Mutations in a nanobody directed at an Hpt domain-containing protein

The target was an Hpt domain-containing protein from Coprobacillaceae.

Target sequence: MNLKEAYQQFGGDYQGVMTRLQNEEMITRLAKKFIDDESYQSLKENLEKNNIDEAFRFVHTLKGICSNFGFNDLYESSCLLTEELRNRQTEHVEEYFKKITNDYEKVIQALKQLD

Starting nanobody, numbered sequentially along the chain: QVQLVESGGGLVQAGGSLRLSCAASGRTSSILFMGWFRQAPGKEREFVAAIDVGDGETYYADSVKGRFTISRDNAKNTVYLQMNSLKPEDTAVYYCAAVGLLGEDDDDGWWKLYWGQGTQVTVSS

All structures and effects on binding described here were computed, and none was measured.

1. The first step combined D55E and Y59S in CDR2 and left predicted binding unchanged. D55 had formed a salt bridge with target R29, which the longer glutamate only grazed. Y59 had rested against target E25 and M26, whereas serine hydrogen-bonded to target N23, and binder G109 gained a backbone hydrogen bond to target N68. The new bonds may have offset the losses. The starting design remained the parent sequence.

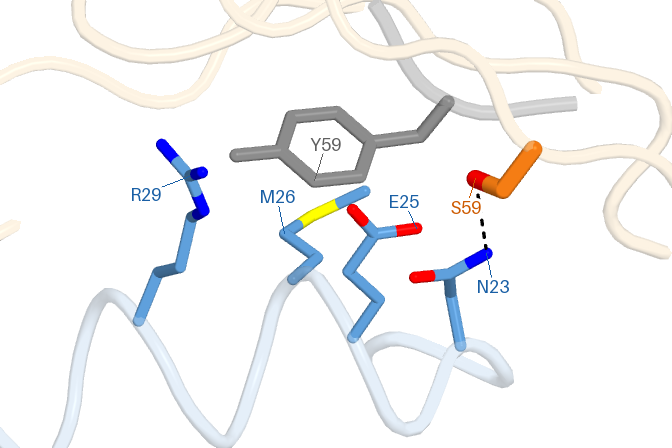
Y59S with target N23, E25, M26 and R29, showing the old side chain in gray, the new one in orange and target residues in blue. Each close-up shows one of several predicted models, with close polar atoms joined by dashes; some don't hold up in repeat predictions, and the text doesn't count them.

2. With D105G and D108E in CDR3, the design ranked level with the parent sequence and was not kept. Neither aspartate nor glycine at position 105 held a lasting contact with the target. Position 108 went from brushing target N68 to forming a backbone hydrogen bond with it, to no evident benefit.

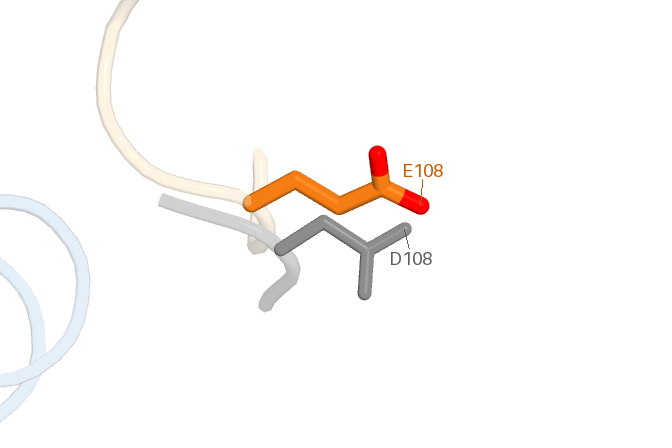
D108E, with no target residue near enough to be drawn.

3. Pairing D55Y in CDR2 with L113Y in CDR3 produced a large predicted loss, and both were discarded. In the parent sequence, D55 paired with target R29 and L113 lay against target L21. The mutant could not be placed reliably on the target, so its contacts were unknown. Loss of the charge or the bulk of either tyrosine could have been responsible.

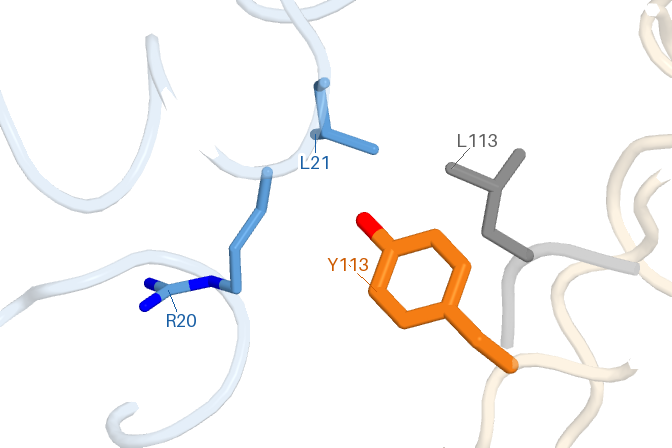
L113Y beside target R20 and L21.

4. The modelled interaction got weaker with D55V and Y59R, and the parent sequence stood. Valine gave up the salt bridge to target R29 and found no other stable partner. R59 formed a salt bridge with target E25 but lacked the tyrosine's contact with target M26. A new hydrogen bond from binder D107 to target H60 apparently did not compensate.

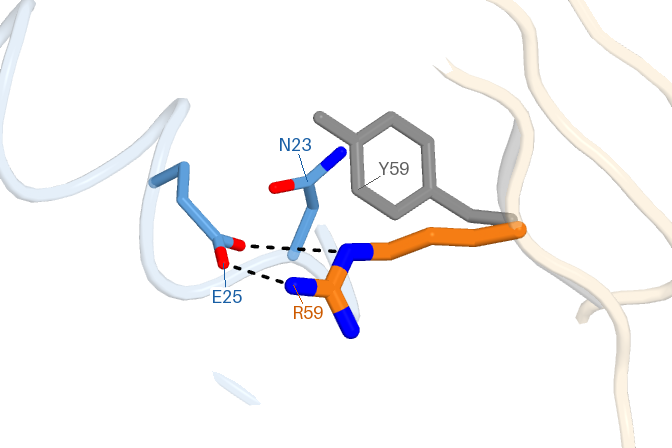
Y59R with target N23 and E25, the old binder superimposed on the new pose.

5. Y59R alone also ranked lower and was dropped. The salt bridge to target E25 and the bond from binder D107 to target H60 reappeared, but the arginine again missed target M26 and lay near the positive charge of target R29. Since serine had been tolerated in step 1 without the M26 contact, charge repulsion seemed a likelier explanation than loss of the ring alone.

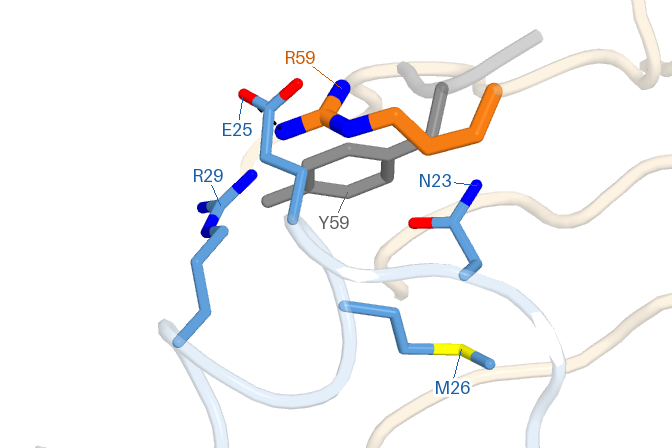
Y59R among target N23, E25, M26 and R29.

6. Two CDR3 mutations, V99I and W111F, improved predicted binding. Isoleucine, one carbon larger than valine, kept the contact with target L30 and also reached target M26, plausibly covering this hydrophobic patch more fully. F111 lost the tryptophan's contact with target R20 but retained those with L30, N68 and F69, including the backbone hydrogen bond to N68. The two contributions could not be separated, and both mutations entered the parent sequence.

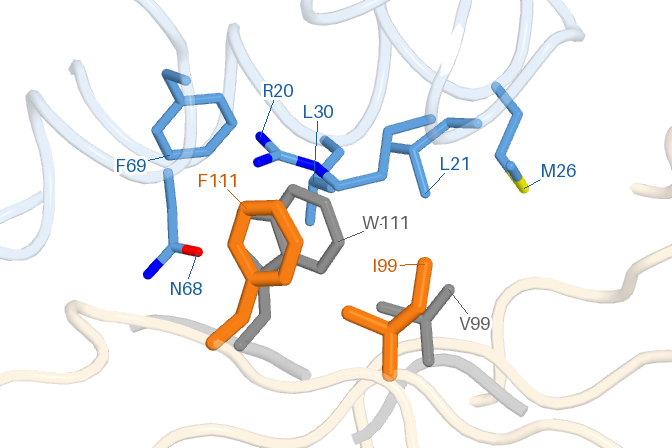
W111F and V99I with target R20, L21, M26, L30, N68 and F69.

7. The variant carrying D52V and E57T in CDR2 was expected to be a weaker binder. D52, which in this parent sequence formed a salt bridge with target K33, gave way to a valine lying against target R29. T57 hydrogen-bonded to R29, which E57 had only skimmed. Removing two acidic groups beside basic target residues probably cost more than these contacts returned, and neither mutation was retained.

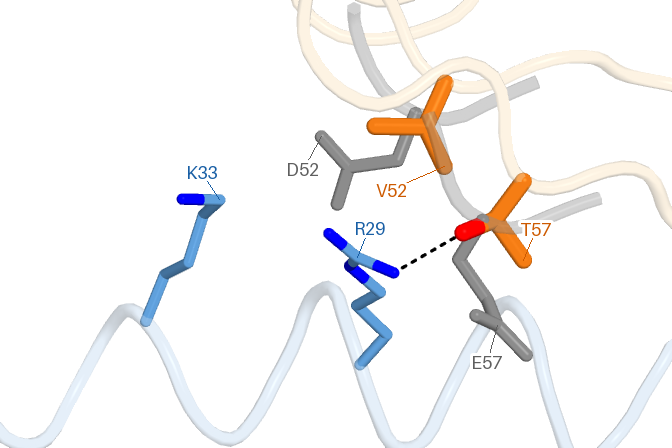
D52V and E57T near target R29 and K33.

8. Introducing G109N and F111W in CDR3 made no appreciable difference to the ranking. The faint contacts of position 109 moved from target G64, I65 and N68 to R57 and T61. The restored tryptophan kept target N68 and F69 but exchanged L30 for I65, while binder W110 left target K33, I65 and F69 for H60. The loop seemed able to adopt comparable alternative arrangements, and the parent sequence was left as it was.

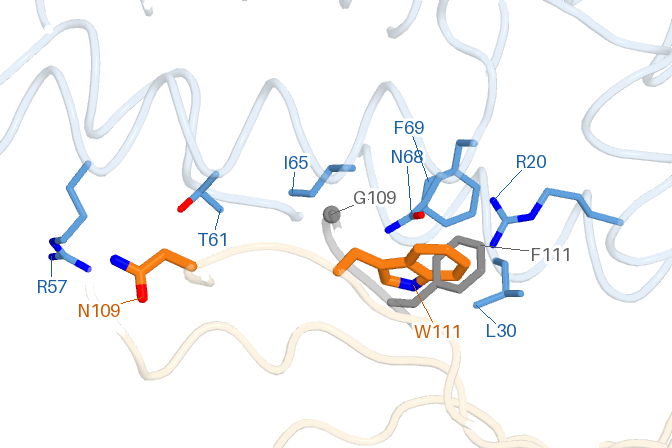
F111W and G109N with target R20, L30, R57, T61, I65, N68 and F69.

9. When F111W was combined instead with E104R, also in CDR3, predicted binding was again unchanged. R104 leaned on target F58, whereas the glutamate had lacked a regular partner. W111 added contacts with target V17 and L21 but lost the backbone hydrogen bond to N68. Neither pairing showed an advantage for the larger ring, and this variant too was set aside.

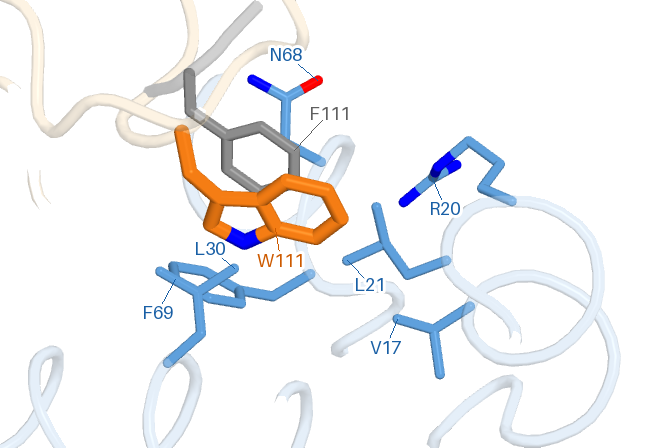
F111W among target V17, R20, L21, L30, N68 and F69.

10. On its own, D52V gave a predicted loss and was rejected. Valine again traded the salt bridge with target K33 for contact with target R29. Binder E57 now paired with R29, while binder F33 lost its contact with that arginine. This mutation was therefore sufficient for a decline like that in step 7, suggesting that the negative charge at position 52 mattered.

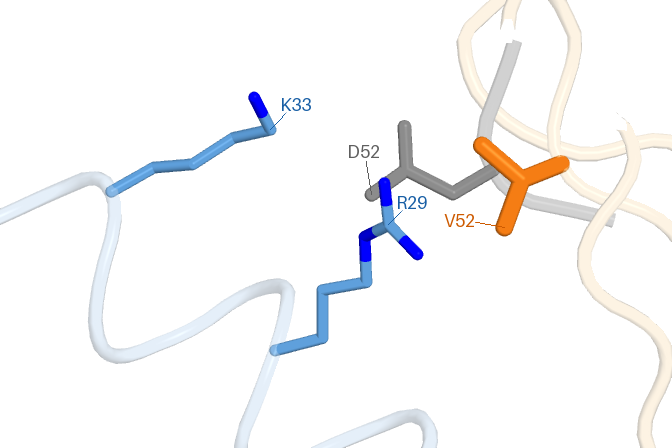
D52V beside target R29 and K33.

11. D52E in CDR2 with E104H in CDR3 ranked about the same as the parent sequence and was not adopted. Glutamate preserved the charge and formed salt bridges with both target R29 and K33, consistent with either acid suiting this position. H104 met target T61 and made a backbone hydrogen bond to it, and binder D105 paired with target R57, but these additions brought no net benefit.

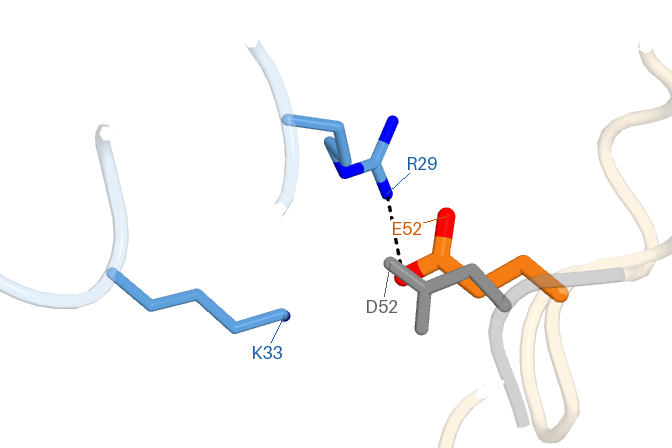
D52E beside target R29 and K33.

12. The modelled interaction got stronger with G103P, E104K and W110F in CDR3, and all three were carried forward. F110 kept the tryptophan's contacts with target K33, I65 and F69, adding F34 and a backbone hydrogen bond to N68, so the smaller ring may have fitted better. K104 formed a salt bridge with target E38, which a glutamate could not do. P103, like the glycine, had no lasting target contact but may have stiffened the loop. Elsewhere, binder I99, D105 and D107 gained contacts with target L21, R57 and H60, respectively, while binder F33, F47 and D52 lost theirs with target L30, M26 and K33. No single mutation could be credited.

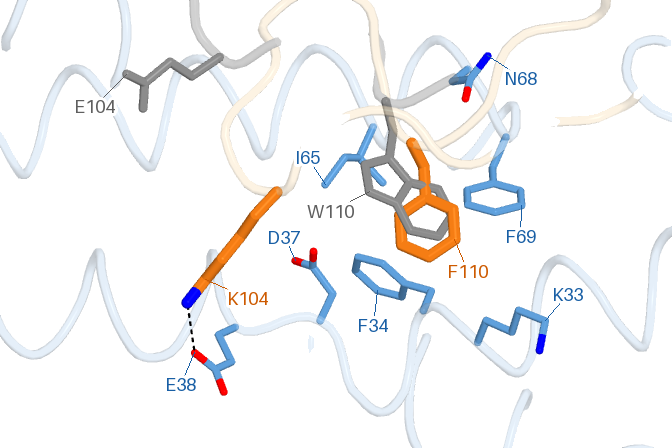
W110F and E104K with target K33, F34, D37, E38, I65, N68 and F69.

13. A50D and D55N in CDR2, together with F110Y in CDR3, sharply reduced predicted binding. D50 formed a salt bridge with target R29, where alanine had merely brushed target M26, while N55 lost its hold on R29. Of the phenylalanine's target partners, Y110 retained only I65, perhaps because a hydroxyl suited this largely nonpolar site poorly. The nanobody also shifted, bringing framework F37 and F47 against target M26 and breaking the backbone hydrogen bond between binder R45 and target Q22. The cause could not be narrowed to one mutation, and all were discarded.

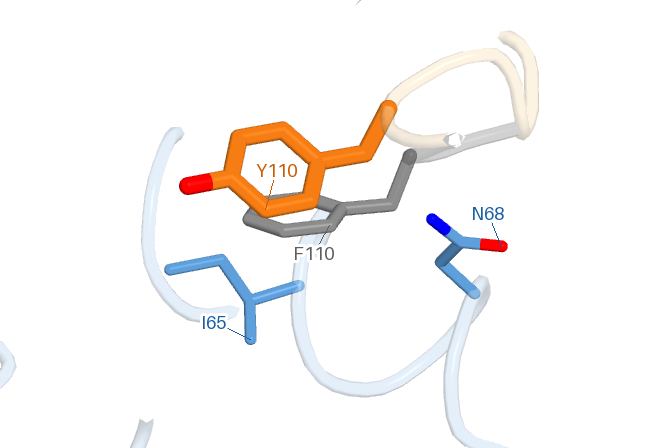
F110Y with target I65 and N68, the old binder superimposed on the new pose.

14. The design with F33M in CDR1 and F110W in CDR3 ranked far lower and was not kept. Methionine touched target R29 and L30 in addition to M26, the phenylalanine's partner. W110 stayed against target K33, F34 and I65 but lost F69 and the backbone hydrogen bond to N68. This agreed with a preference for phenylalanine at position 110, although removing the rigid ring at position 33 could also have been responsible.

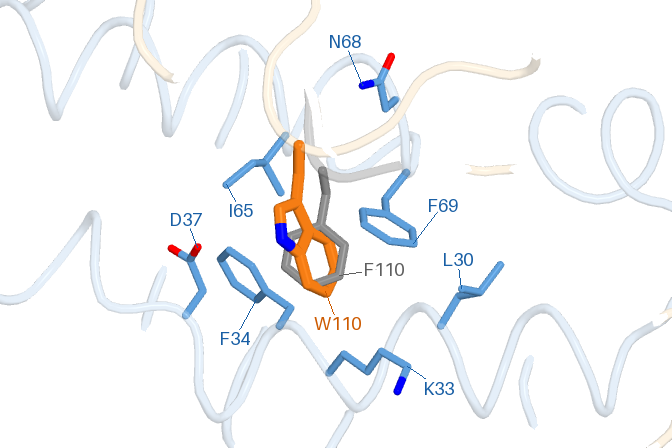
F110W among target L30, K33, F34, D37, I65, N68 and F69.

15. A predicted gain followed from D105G and D106S in CDR3, which both joined the parent sequence. Position 105 exchanged a salt bridge with target R57 for a backbone hydrogen bond to target T61, while position 106 remained only marginally in contact with T61. Glycine's flexibility or the loop's reduced negative charge may have helped. D105G had been part of a neutral pair in step 2, so any benefit from it seemed to depend on the surrounding sequence.

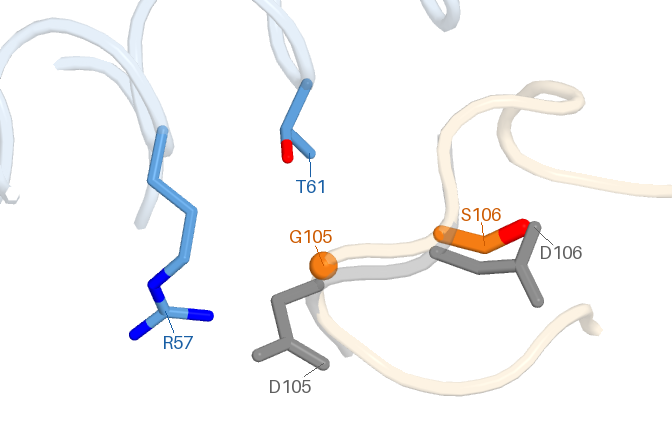
D105G and D106S near target R57 and T61.

16. Y59N in CDR2 left the modelled interaction about as strong as before. Asparagine kept the contact with target E25 but gave up N23 and the hydrogen bond to R29, and binder I99 and L113 both drew away from target L21. The contacts did not explain why this cost so little, though step 1 had also suggested tolerance of a small, neutral residue here. The parent sequence kept its tyrosine.

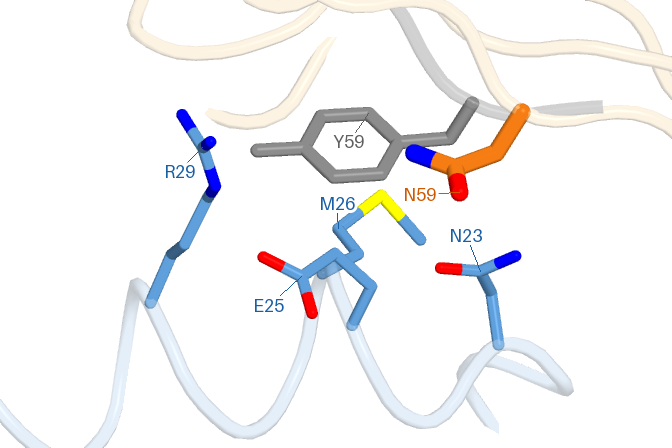
Y59N with target N23, E25, M26 and R29.

17. With the single CDR3 mutation D107T, the design was expected to be a stronger binder and became the parent sequence. Threonine stayed against target H60 without the aspartate's hydrogen bond, and binder F37 and L113 lost contact with target Q22 and L21, respectively. These changes did not account for the improvement. One possibility was that a neutral side chain cost less to withdraw from water than a carboxylate.

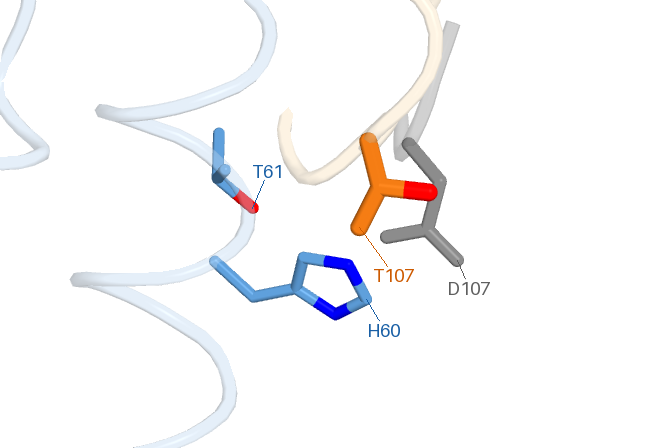
D107T beside target H60 and T61.

18. F111L in CDR3 caused a large predicted loss and was rejected. Leucine preserved the backbone hydrogen bond to target N68 and the contact with F69, but no longer lay against target L21, L30 or N68. Binder I99 also parted from target L21, and binder F110 from target F34. Since tryptophan had been tolerated, the site appeared to need a broad aromatic ring, with hydrophobicity alone being insufficient.

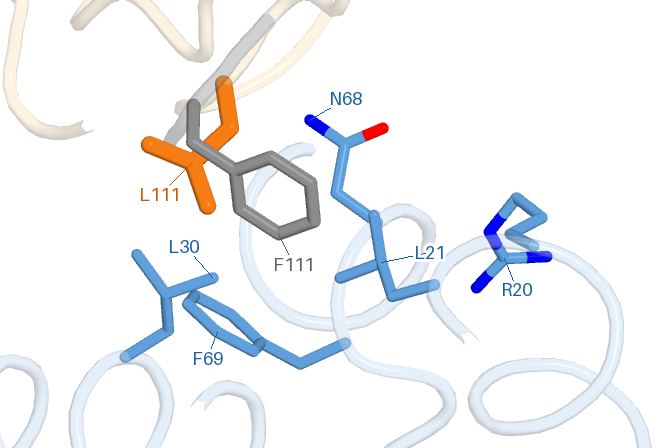
F111L among target R20, L21, L30, N68 and F69.

The best design overall came from step 17. It carried V99I, G103P, E104K, D105G, D106S, D107T, W110F and W111F, all in CDR3, ranked far higher than the starting nanobody and had a confidently predicted interface.

Final sequence: QVQLVESGGGLVQAGGSLRLSCAASGRTSSILFMGWFRQAPGKEREFVAAIDVGDGETYYADSVKGRFTISRDNAKNTVYLQMNSLKPEDTAVYYCAAIGLLPKGSTDGFFKLYWGQGTQVTVSS

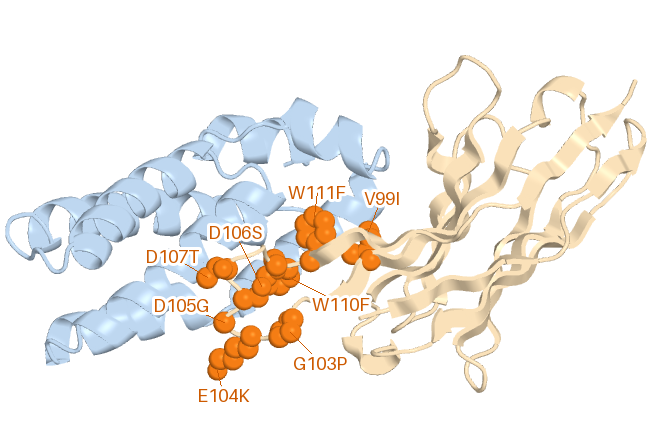
The whole final complex, with the target in pale blue, the binder in pale orange and side chains that differ from the start as orange spheres.

Taken together, the predictions favored a binder that covered the target's hydrophobic helical surface with two aromatic rings and an aliphatic side chain from CDR3. Binder F110 lay against target K33, F34, D37, I65 and F69, and binder F111 against target L21, L30, N68 and F69, each with a backbone hydrogen bond to N68. Binder I99 covered target L21, M26 and L30, supported by F33 from CDR1. Position 111 accepted phenylalanine or tryptophan, whereas position 110 appeared to prefer phenylalanine, although it was never mutated alone.

Around this core, the predictions favored acidic CDR2 residues facing target R29 and K33, most clearly at binder position 52 and less certainly at 55. Small, uncharged residues at binder positions 105 to 107 suited the region around target H60 and T61. Framework R45 and F47 made backbone hydrogen bonds to target Q22 in both the starting and final designs, but were not tested by mutation.

The clearest changes to avoid in the binder were leucine at 111, valine in place of the acid at 52, and arginine at 59, each of which reduced predicted binding on its own. Tyrosine or tryptophan at 110, methionine at 33, aspartate at 50, tyrosine at 113 and loss of the acid at 55 were disfavored only in combinations. An added salt bridge or hydrogen bond was not in itself a reliable sign of a predicted gain.